# Recognition of a DUF2442 domain-containing protein by an antibody Fv

Target, a DUF2442 domain-containing protein: MNTLAIKFDDHAVDVSFTKTSLHFVLADGREISAPLEWFPRLRDATDDERKNWRFIGNGLGVHWSKIDEDVSVKALMKGTD

Starting Fv: VH: EVQLVESGGGLVQPGGSLRLSCAASGFTFSSSHMSWVRQAPGKGLEWVSVILDSGRTKYADSVKGRFTISRHNSKNTLYLQMNSLRAEDTAVYYCARRDFGFDVWGQGTTVTVSS VL: DIVMTQSPSFLSASVGDRVTITCRASQGGNFGFVAWYQQKPGKAPKLLIYAVDNLQSGVPSRFSGSGSGTEFTLTISSLQPEDFATYYCQQGSISRPPTFGQGTKLEIK

Backbone model:
């Protein structure tokens, strides 16, 4: 028996990188990849800079303090950013 | 349970200095971005300064070079050193935690700059 | 710098009315970092809405947010006596200086 109807939870619980993509794992089990080309500061960042991130809004967004970059997971899912 | 309490406001003459403090409790201060926001009498909100969890700081143009934001993580305290005060710095100064927006605010401390 | 312009600057309404306040950004790129605040006289601002349309904990469900691009709205579906206050929008990611709208004063008609 399913516990509930589909309840989206857009909060990220993990952040990672591939060669070409920024990757998020969401609390509801979905995974989102976005092209690194959309984020020049992250694309050009070192591995250390990329690893230095913190959740904001309990995972609705991510902040990279060394490169002053913010990404809204919610906005990525809507396709407006 | 999450609280911010400002102190250090008062009456000061133009050209004077004040140091504001903000005591934080109920959250992990060292992992938080902290800001000062002010409101002149009868006016809207004006951002003053931010200090990120990394220690990086930014200032509004109106205060750059005169104000210094700092933090003492082991004391859970945010500071604003205000030098070369002007009449237009008269305001209520709020300490605020920055997340997606400013999700926690203190009650403010009043700074009055008057001859 | 992104200027946030609220409309209207002043609003008179009756208890039970549906109220909408609009905030327009001078340019795009705020990427869902839009928040709304309520402020009553002599009190600190209170966060109502963050991330465009997320309701802050403890805020009544009659408050809602929407918008994208350069236009964002705060809606109060059925105005209550305690909702008469000044409302501010705010944009800006954590890494950039935030900017506030000039405020909308909501008064009883």
């Amino acid at each position: 028996m399913n516990t509930l109807a589909i309840k989206f939870d857009d909060h990220a619980v993990d952040v990672s990188f591939t060669k070409t993509s920024l990757h998020f794992v969401l609390a509801d089990g979905r995974e989102i990849s976005a092209p690194l080309e959309w984020f020049p500061r992250l694309r050009d960042a070192t591995d250390d800079e990329r690893k230095n991130w913190r959740f904001i809004g309990n995972g609705l967004g991510v902040h990279w303090s060394k490169i002053d970059e913010d990404v809204s997971v919610k906005a990525l899912m809507k396709g407006t950013d | 349970e999450v609280q911010l309490v400002e102190s250090g406001g008062g009456l000061v003459q133009p050209g004077g200095s004040l140091r504001l403090s903000c005591a934080a409790s109920g959250f992990t201060f060292s992992s938080s971005h902290m800001s000062w926001v002010r409101q002149a009498p009868g006016k809207g909100l004006e951002w003053v300064s931010v200090i990120l969890d990394s220690g990086r700081t930014k200032y509004a143009d109106s205060v750059k070079g005169r104000f210094t934001i700092s933090r003492h993580n082991s004391k859970n305290t945010l500071y604003l050193q205000m030098n070369s005060l002007r009449a237009e710095d008269t305001a209520v100064y709020y300490c605020a935690r920055r997340d997606f927006g400013f999700d926690v605010w203190g009650q403010g401390t009043t700074v009055t700059v008057s001859s | 710098d992104i200027v946030m312009t609220q409309s209207p600057s002043f609003l008179s309404a009756s208890v039970g009315d549906r109220v909408t306040i609009t905030c327009r950004a001078s340019q795009g790129g705020n990427f869902g970092f839009v928040a709304w605040y309520q402020q009553k006289p002599g009190k600190a601002p209170k966060l109502l809405i963050y991330a465009v349309d997320n309701l802050q904990s403890g805020v009544p469900s009659r408050f809602s947010g929407s918008g994208s691009g350069t236009e964002f709205t705060l809606t109060i579906s059925s105005l209550q006596p305690e909702d008469f206050a000044t409302y501010y929008c705010q944009q800006g990611s954590i890494s950039r200086p935030p900017t506030f709208g000039q405020g909308t004063k909501l008064e009883i008609k």

The site lay mainly on the target's strands, where a largely nonpolar patch formed by Ile56, Leu60 and Gly61 adjoined His63 and the acidic run of Asp68, Glu69 and Asp70. A helix contributed Lys74 and Lys78. In the starting design, CDR-H3 covered the patch, CDR-L3 addressed Asp70, and the two CDR2 loops formed salt bridges with Asp68 and Lys74.

Every structure and outcome here was computed, and none was measured. Binder residues carry the prefix H: or L: for the heavy or light chain and are numbered sequentially along each; unprefixed residues belong to the target. Each mutant was made from, and compared with, the best design so far, called the incumbent.

## The light-chain loops and their neighbours

Mutant L:p.Ile94Asn showed diminished predicted binding. In CDR-L3, L:Ile94 had rested against Ile56 and His63 while its backbone hydrogen-bonded to Asp70. The mutant could not be placed reliably, but a polar amide was plausibly a poor substitute for hydrocarbon between those side chains.

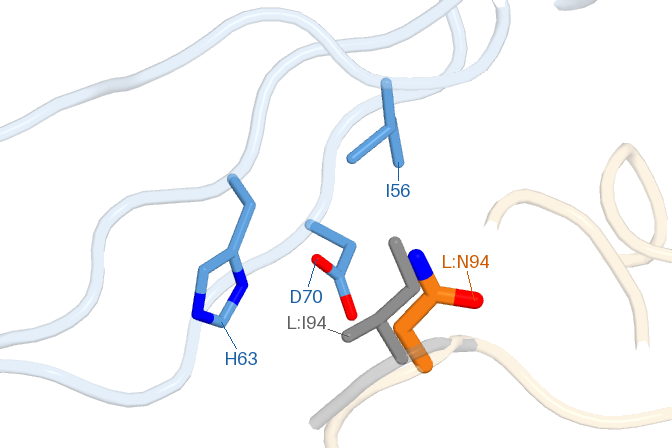
L:p.Ile94Asn with Ile56, His63 and Asp70; in the close-ups, the old side chain is gray, the new one orange and the target's residues blue. These views use one predicted model apiece and draw its polar contacts as dashes; a bond that most other predictions lack is treated as absent in the text.

The modelled grip of the H:p.Asp99Leu, L:p.Asp53Ile variant loosened. H:Asp99 in CDR-H3 had lain against Ile56 and hydrogen-bonded to the Gly57 backbone, while L:Asp53 in CDR-L2 had formed a salt bridge with Lys74. Aliphatic side chains could supply neither polar interaction. No dependable pose emerged, and the loss could not be assigned to either mutation alone.

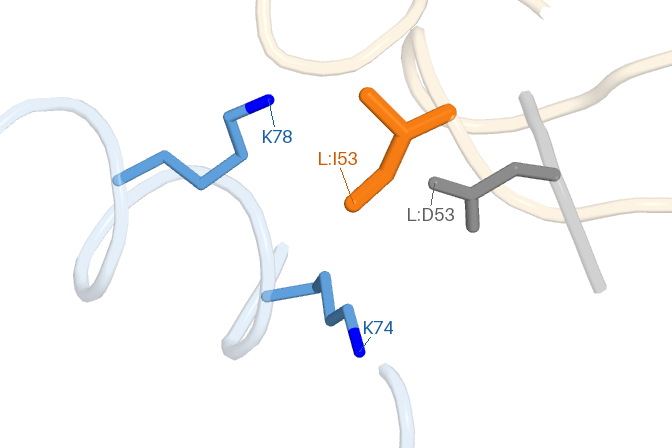
L:p.Asp53Ile, shown with Lys74 and Lys78.

The predicted effect of L:p.Ala51Pro on affinity was detrimental. L:Ala51 had only grazed Leu60 and Lys74, and the mutant's placement was uncertain, so contacts explained little. Proline, which restricts the backbone and lacks an amide hydrogen, may have distorted CDR-L2.

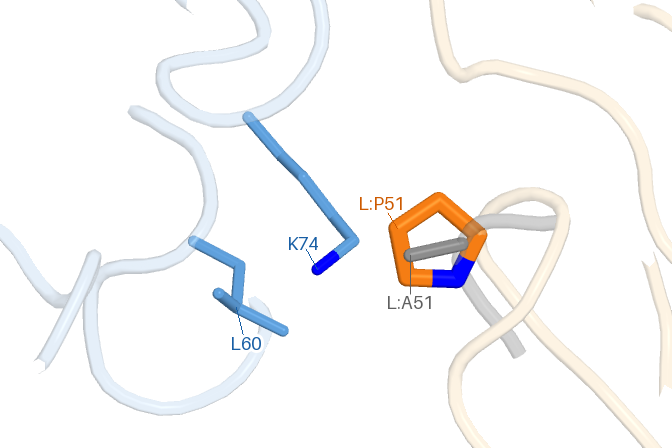
L:p.Ala51Pro, shown with Leu60 and Lys74.

## The heavy-chain loops along the strands

When H:p.Arg98Leu was applied, predicted binding went up, and the mutant became the incumbent. Neither side chain at this CDR-H3 position made lasting contact with the target, although the backbone of H:Ser31 gained a hydrogen bond to Arg54. The benefit was presumably indirect, perhaps arising from a better-seated loop or from less positive charge facing the target.

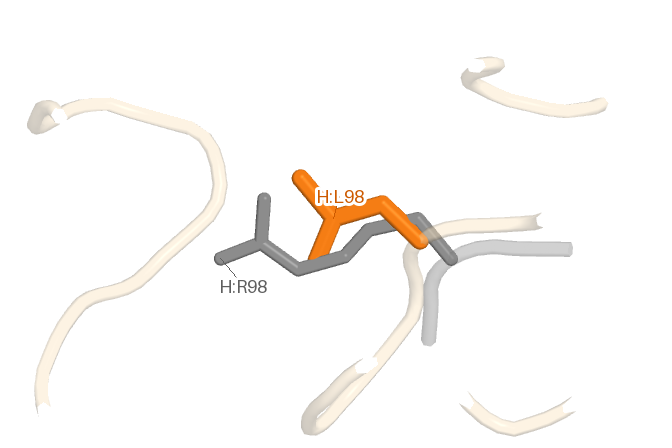
H:p.Arg98Leu, with no target residue near enough to be drawn.

Per the model, H:p.His33Phe with L:p.Phe31Tyr probably enhanced recognition, and both were carried forward. In CDR-H1, H:His33 had merely brushed His63 and Ser65, whereas phenylalanine packed against Arg54 and His63, side chains whose flat groups suit an aromatic partner. H:Asp53 lost a hydrogen bond to Ser65. Neither L:Phe31 nor L:Tyr31 engaged the target steadily, which pointed to the heavy-chain mutation without isolating it.

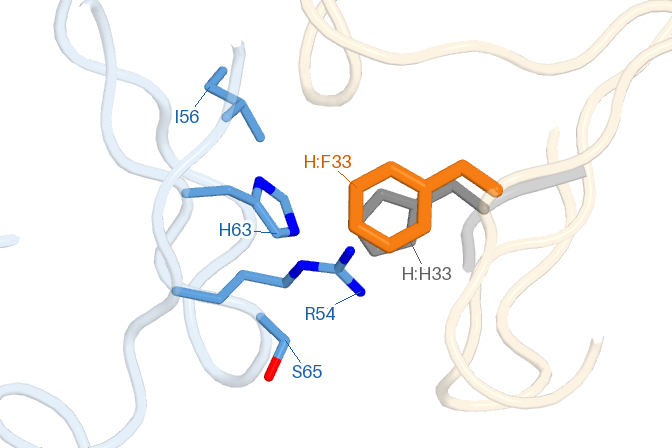
H:p.His33Phe, shown with Arg54, Ile56, His63 and Ser65.

Incorporating H:p.Asp99Tyr sharply reduced predicted affinity. A bulky, neutral ring replaced the short carboxylate that had reached the Gly57 backbone beside Ile56. With no trustworthy pose available, the loss of that charged hydrogen bond was only a likely explanation.

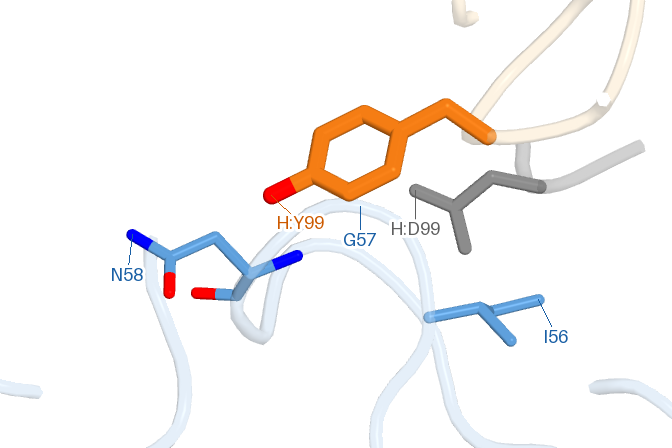
H:p.Asp99Tyr, shown with Ile56, Gly57 and Asn58.

Mutant H:p.Asp99Val, L:p.Ser93Asn showed greatly diminished binding in the calculation. Valine could not reproduce the side-chain hydrogen bond to Gly57, and asparagine put a larger group where L:Ser93 had both touched and hydrogen-bonded to Asp70. The complex was not modelled with confidence, and either mutation might have been responsible.

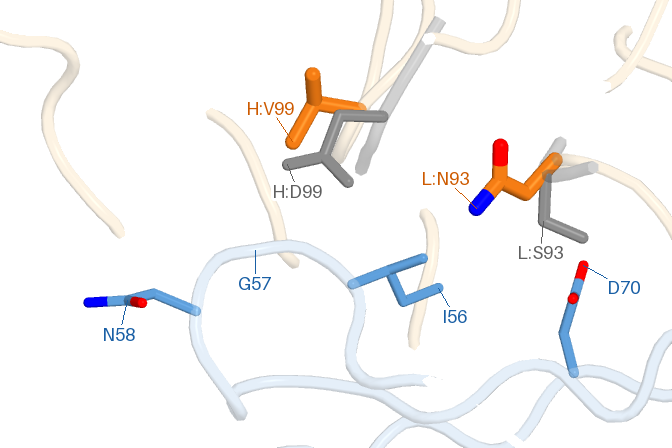
H:p.Asp99Val and L:p.Ser93Asn, shown with Ile56, Gly57, Asn58 and Asp70.

## The acidic run and the Ile56 patch

The predicted grip of the L:p.Arg96Ser variant neither tightened nor loosened appreciably, and the incumbent stayed. Although this CDR-L3 position lay near Glu69 and Asp70, neither arginine nor serine held a steady contact. Proximity to acidic residues had apparently not made the positive charge useful.

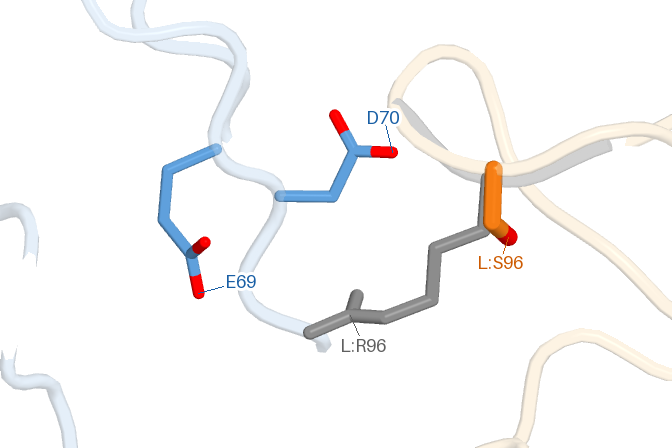
L:p.Arg96Ser, shown with Glu69 and Asp70.

The computed effect of H:p.Asp99Trp on affinity was detrimental. The indole lay against Gly57 but kept neither the hydrogen bond to its backbone nor the contact with Ile56. H:Ser31 also lost its bond to Arg54, and H:Phe33 left His63. A new hydrogen bond from L:Ser95 to the Asp70 backbone evidently did not compensate.

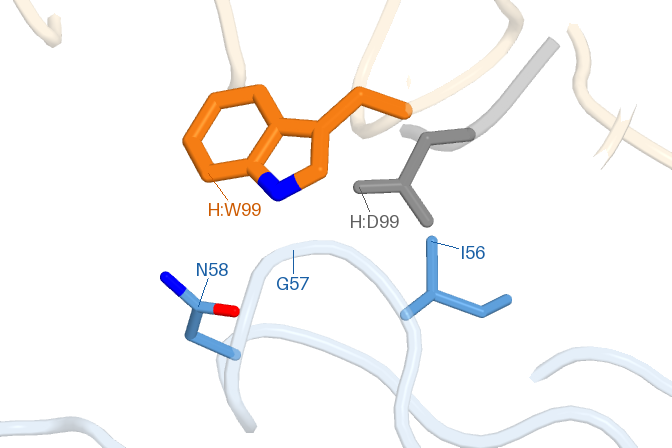
H:p.Asp99Trp, shown with Ile56, Gly57 and Asn58.

When H:p.Asp99Gln and L:p.Ser93Thr were applied together, predicted binding went down. Glutamine only skimmed Ile56 and Gly57, while threonine kept the hydrogen bond to Asp70 without serine's close packing. L:Phe33 gained contact with Gly61 and L:Ser95 bonded to the Asp70 backbone, but H:Phe100 and L:Ile94 both left Ile56, and H:Phe33 left His63. The pair seemed to have loosened the cover over the nonpolar patch.

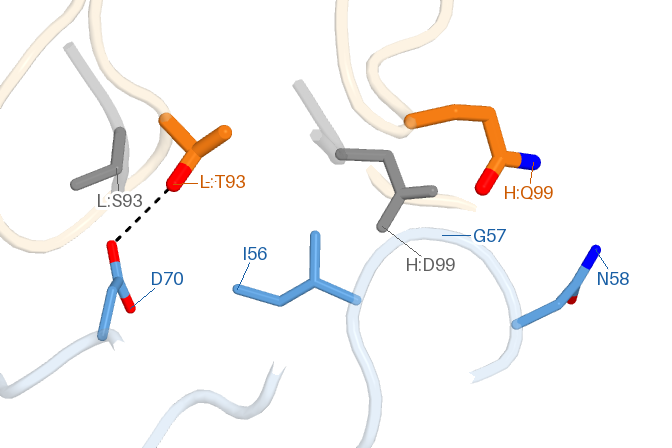
H:p.Asp99Gln and L:p.Ser93Thr, shown with Ile56, Gly57, Asn58 and Asp70.

Per the model, L:p.Phe33His with L:p.Ile94Asn probably impaired recognition severely. L:Phe33 in CDR-L1 had lain across Asp70, Val71 and Ser72, and L:Ile94 against Ile56 and His63. Both nonpolar side chains became polar, and no reliable pose resulted. Since L:p.Ile94Asn had already been unfavorable alone in the starting design, the histidine's share remained uncertain.

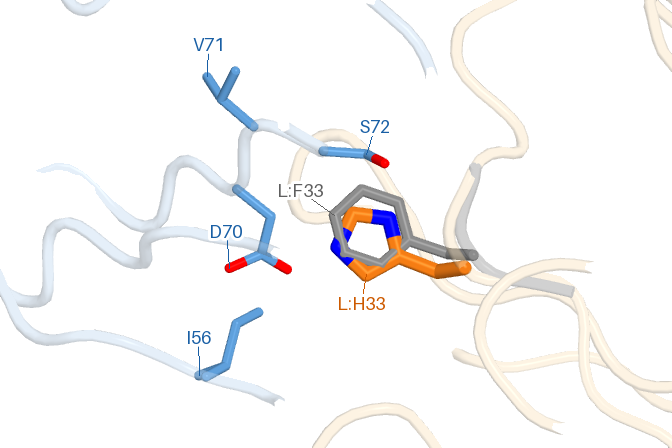
L:p.Phe33His, shown with Ile56, Asp70, Val71 and Ser72.

Incorporating L:p.Arg96Asn left predicted affinity essentially unaltered, and it was not retained. Like the arginine and the serine before it, asparagine found no stable partner on the target. The position appeared to tolerate small, neutral polar residues without profiting from them.

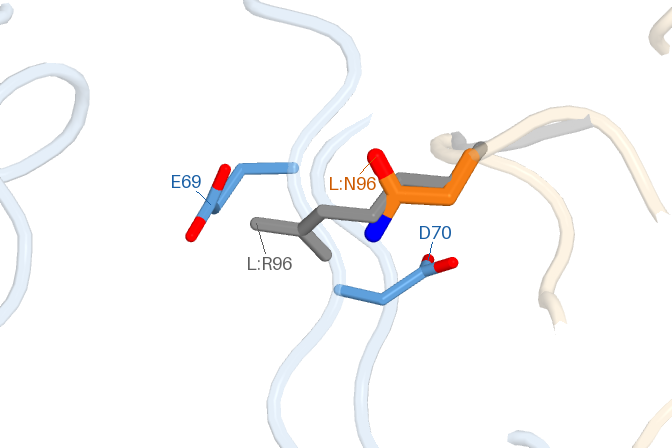
L:p.Arg96Asn, shown with Glu69 and Asp70.

Mutant H:p.Phe33Tyr preserved predicted binding at about the same level and did not displace the incumbent. Tyrosine kept the packing on Arg54 and His63, extended it to Ser65 and hydrogen-bonded to His63. H:Asp53 regained its bond to Ser65, while L:Ser93 lost its packing on Asp70. The added polar contacts brought no net advantage, suggesting that the shared ring mattered most.

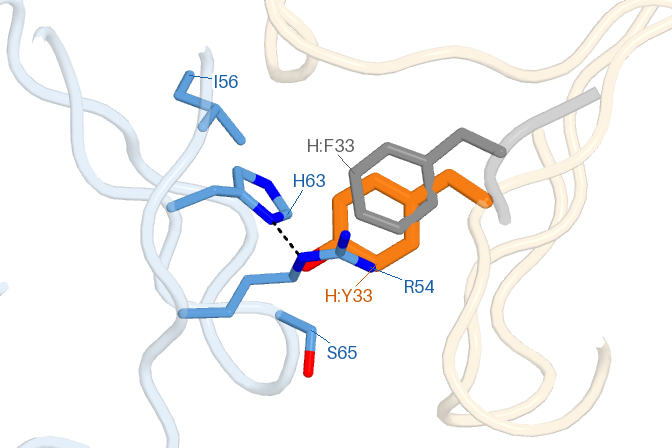
H:p.Phe33Tyr, shown with Arg54, Ile56, His63 and Ser65.

## From the helix to the centre of the site

The modelled grip of the L:p.Asn54Thr variant tightened, making it the incumbent. L:Asn54 in CDR-L2 had hydrogen-bonded to Lys74; threonine kept that bond and also packed against Leu60. With a hydroxyl beside a methyl group, it seemed well matched to a boundary between charged and nonpolar surface.

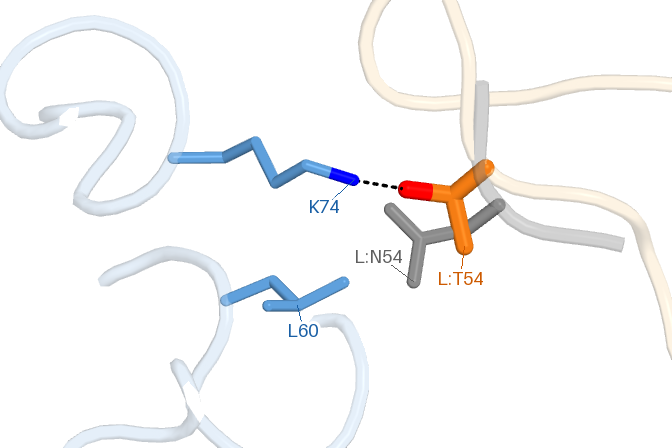
L:p.Asn54Thr, shown with Leu60 and Lys74.

The predicted effect of L:p.Phe33Val with L:p.Arg96Phe was strongly detrimental. In this incumbent, L:Phe33 spanned Ile56, Asp70, Val71 and Ser72, and L:Arg96 formed a salt bridge with Glu69. Neither replacement held any steady contact. The earlier tolerance at L:Arg96 suggested that losing the broad ring of L:Phe33 cost more, although the mutations were not separated.

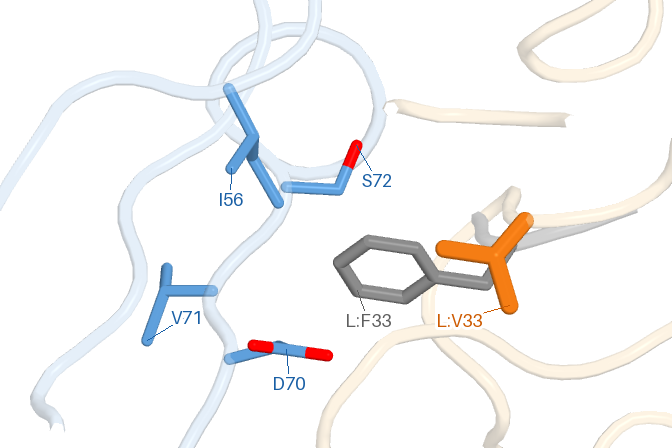
L:p.Phe33Val, shown with Ile56, Asp70, Val71 and Ser72.

When H:p.Gly101Ser and L:p.Ile94Val were applied, computed binding went up, and both entered the incumbent. Valine gave up isoleucine's contact with Ile56 but kept the packing on His63 and the backbone bond to Asp70. Its neighbour L:Ser95 gained hydrogen bonds to the backbones of Asp68 and Glu69, as though a smaller, still nonpolar residue had let the loop settle closer. Neither H:Gly101 nor H:Ser101 engaged the target steadily, but serine might have stiffened CDR-H3, so the credit remained shared.

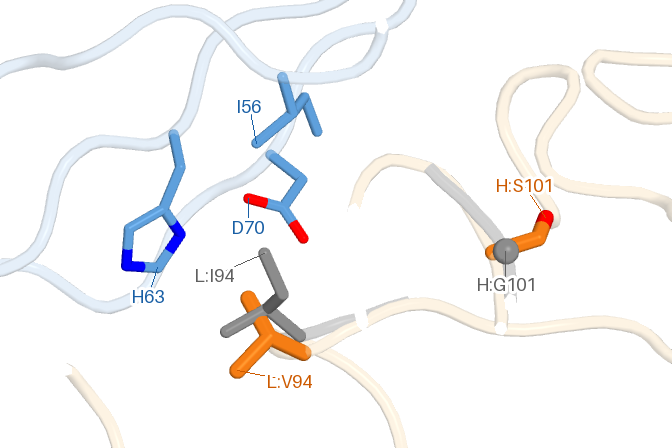
L:p.Ile94Val and H:p.Gly101Ser, shown with Ile56, His63 and Asp70.

Per the model, H:p.Asp99Asn probably impaired recognition greatly. Asparagine kept the hydrogen bond to the Gly57 backbone but no longer packed on Ile56. H:Leu52 gained contact with His63, whereas H:Phe100 left Ser72, L:Ser68 left Thr80, and L:Ser95 lost its bond to the Asp68 backbone. So large a penalty for a residue of nearly the same shape implied that the negative charge itself mattered, beyond the hydrogen bond.

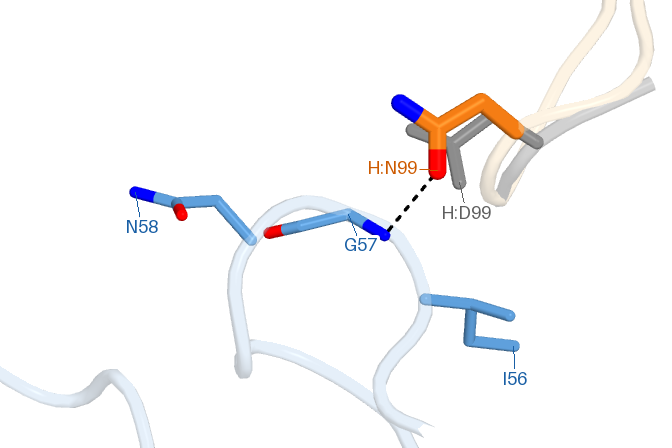
H:p.Asp99Asn, shown with Ile56, Gly57 and Asn58.

Incorporating L:p.Asp53Pro reduced predicted affinity. L:Asp53 had by then formed salt bridges with both Lys74 and Lys78, whereas proline merely leaned on Lys74. L:Thr54 lost its bond to Lys74, and H:Asp99 and L:Phe33 slipped off Ile56. New contacts from L:Tyr31 to Ala75 and Lys78, and from the L:Gly32 backbone to Ser72, apparently could not replace the charge pairing.

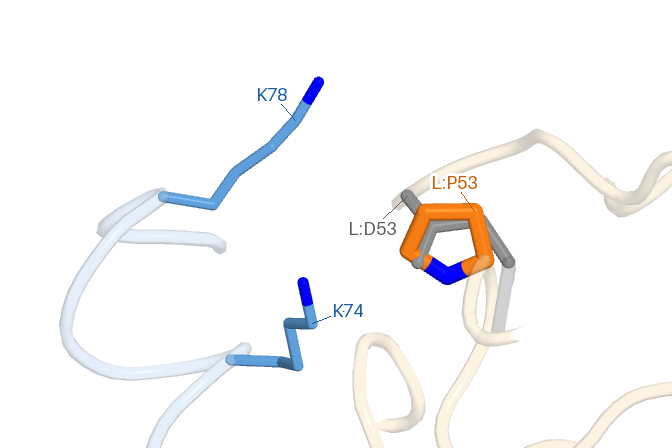
L:p.Asp53Pro, shown with Lys74 and Lys78.

## The assembled interface

The best design overall combined H:p.His33Phe, H:p.Arg98Leu and H:p.Gly101Ser with L:p.Phe31Tyr, L:p.Asn54Thr and L:p.Ile94Val. It was predicted to bind far better than the starting Fv, and its interface was modelled with confidence.

Final Fv: VH: EVQLVESGGGLVQPGGSLRLSCAASGFTFSSSFMSWVRQAPGKGLEWVSVILDSGRTKYADSVKGRFTISRHNSKNTLYLQMNSLRAEDTAVYYCARLDFSFDVWGQGTTVTVSS VL: DIVMTQSPSFLSASVGDRVTITCRASQGGNYGFVAWYQQKPGKAPKLLIYAVDTLQSGVPSRFSGSGSGTEFTLTISSLQPEDFATYYCQQGSVSRPPTFGQGTKLEIK

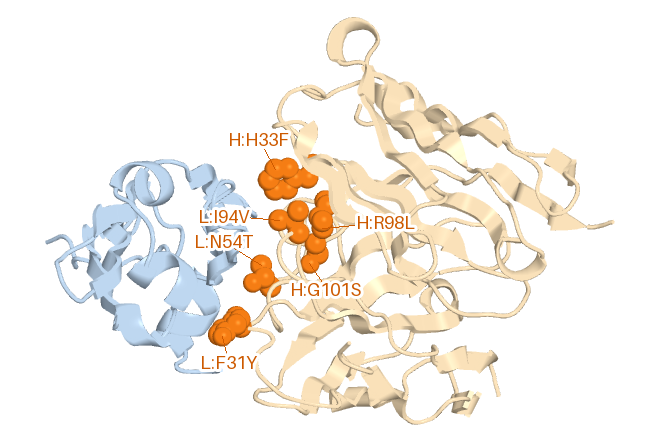
The whole final complex, with the target pale blue, the binder pale orange and the side chains that differ from the start as orange spheres.

The predictions favored aromatic cover over the strands. H:Phe100 lay across Ile56, Gly57, Leu60, Gly61 and Ser72, L:Tyr50 met Leu60, and L:Phe33 reached from Ile56 to Ser72. H:Phe100 and L:Tyr50 were never varied, so their importance rested on contacts alone. Against Arg54 and His63, H:Phe33 and H:Tyr33 served about equally.

Around this centre, the predictions favored short side chains and complementary charges: H:Asp99 at the Gly57 backbone, L:Asp53 at Lys74 and Lys78, and L:Thr54 between Leu60 and Lys74. The acidic run was met by the small hydroxyl side chains of L:Ser93 and L:Ser95, with compact, nonpolar L:Val94 between them on His63. The unvaried H:Arg56 and H:Lys58 engaged Asp68, and H:Asp53 paired with Arg54. Just behind the contact surface, H:Leu98 was preferred to arginine.

Above all, the predictions argued against replacing H:Asp99, since every mutant that did so fared worse, even the one bearing asparagine. They also disfavored proline in place of L:Ala51 or L:Asp53, a polar amide in place of L:Ile94 and, on the evidence of double mutants only, a smaller or more polar substitute for L:Phe33.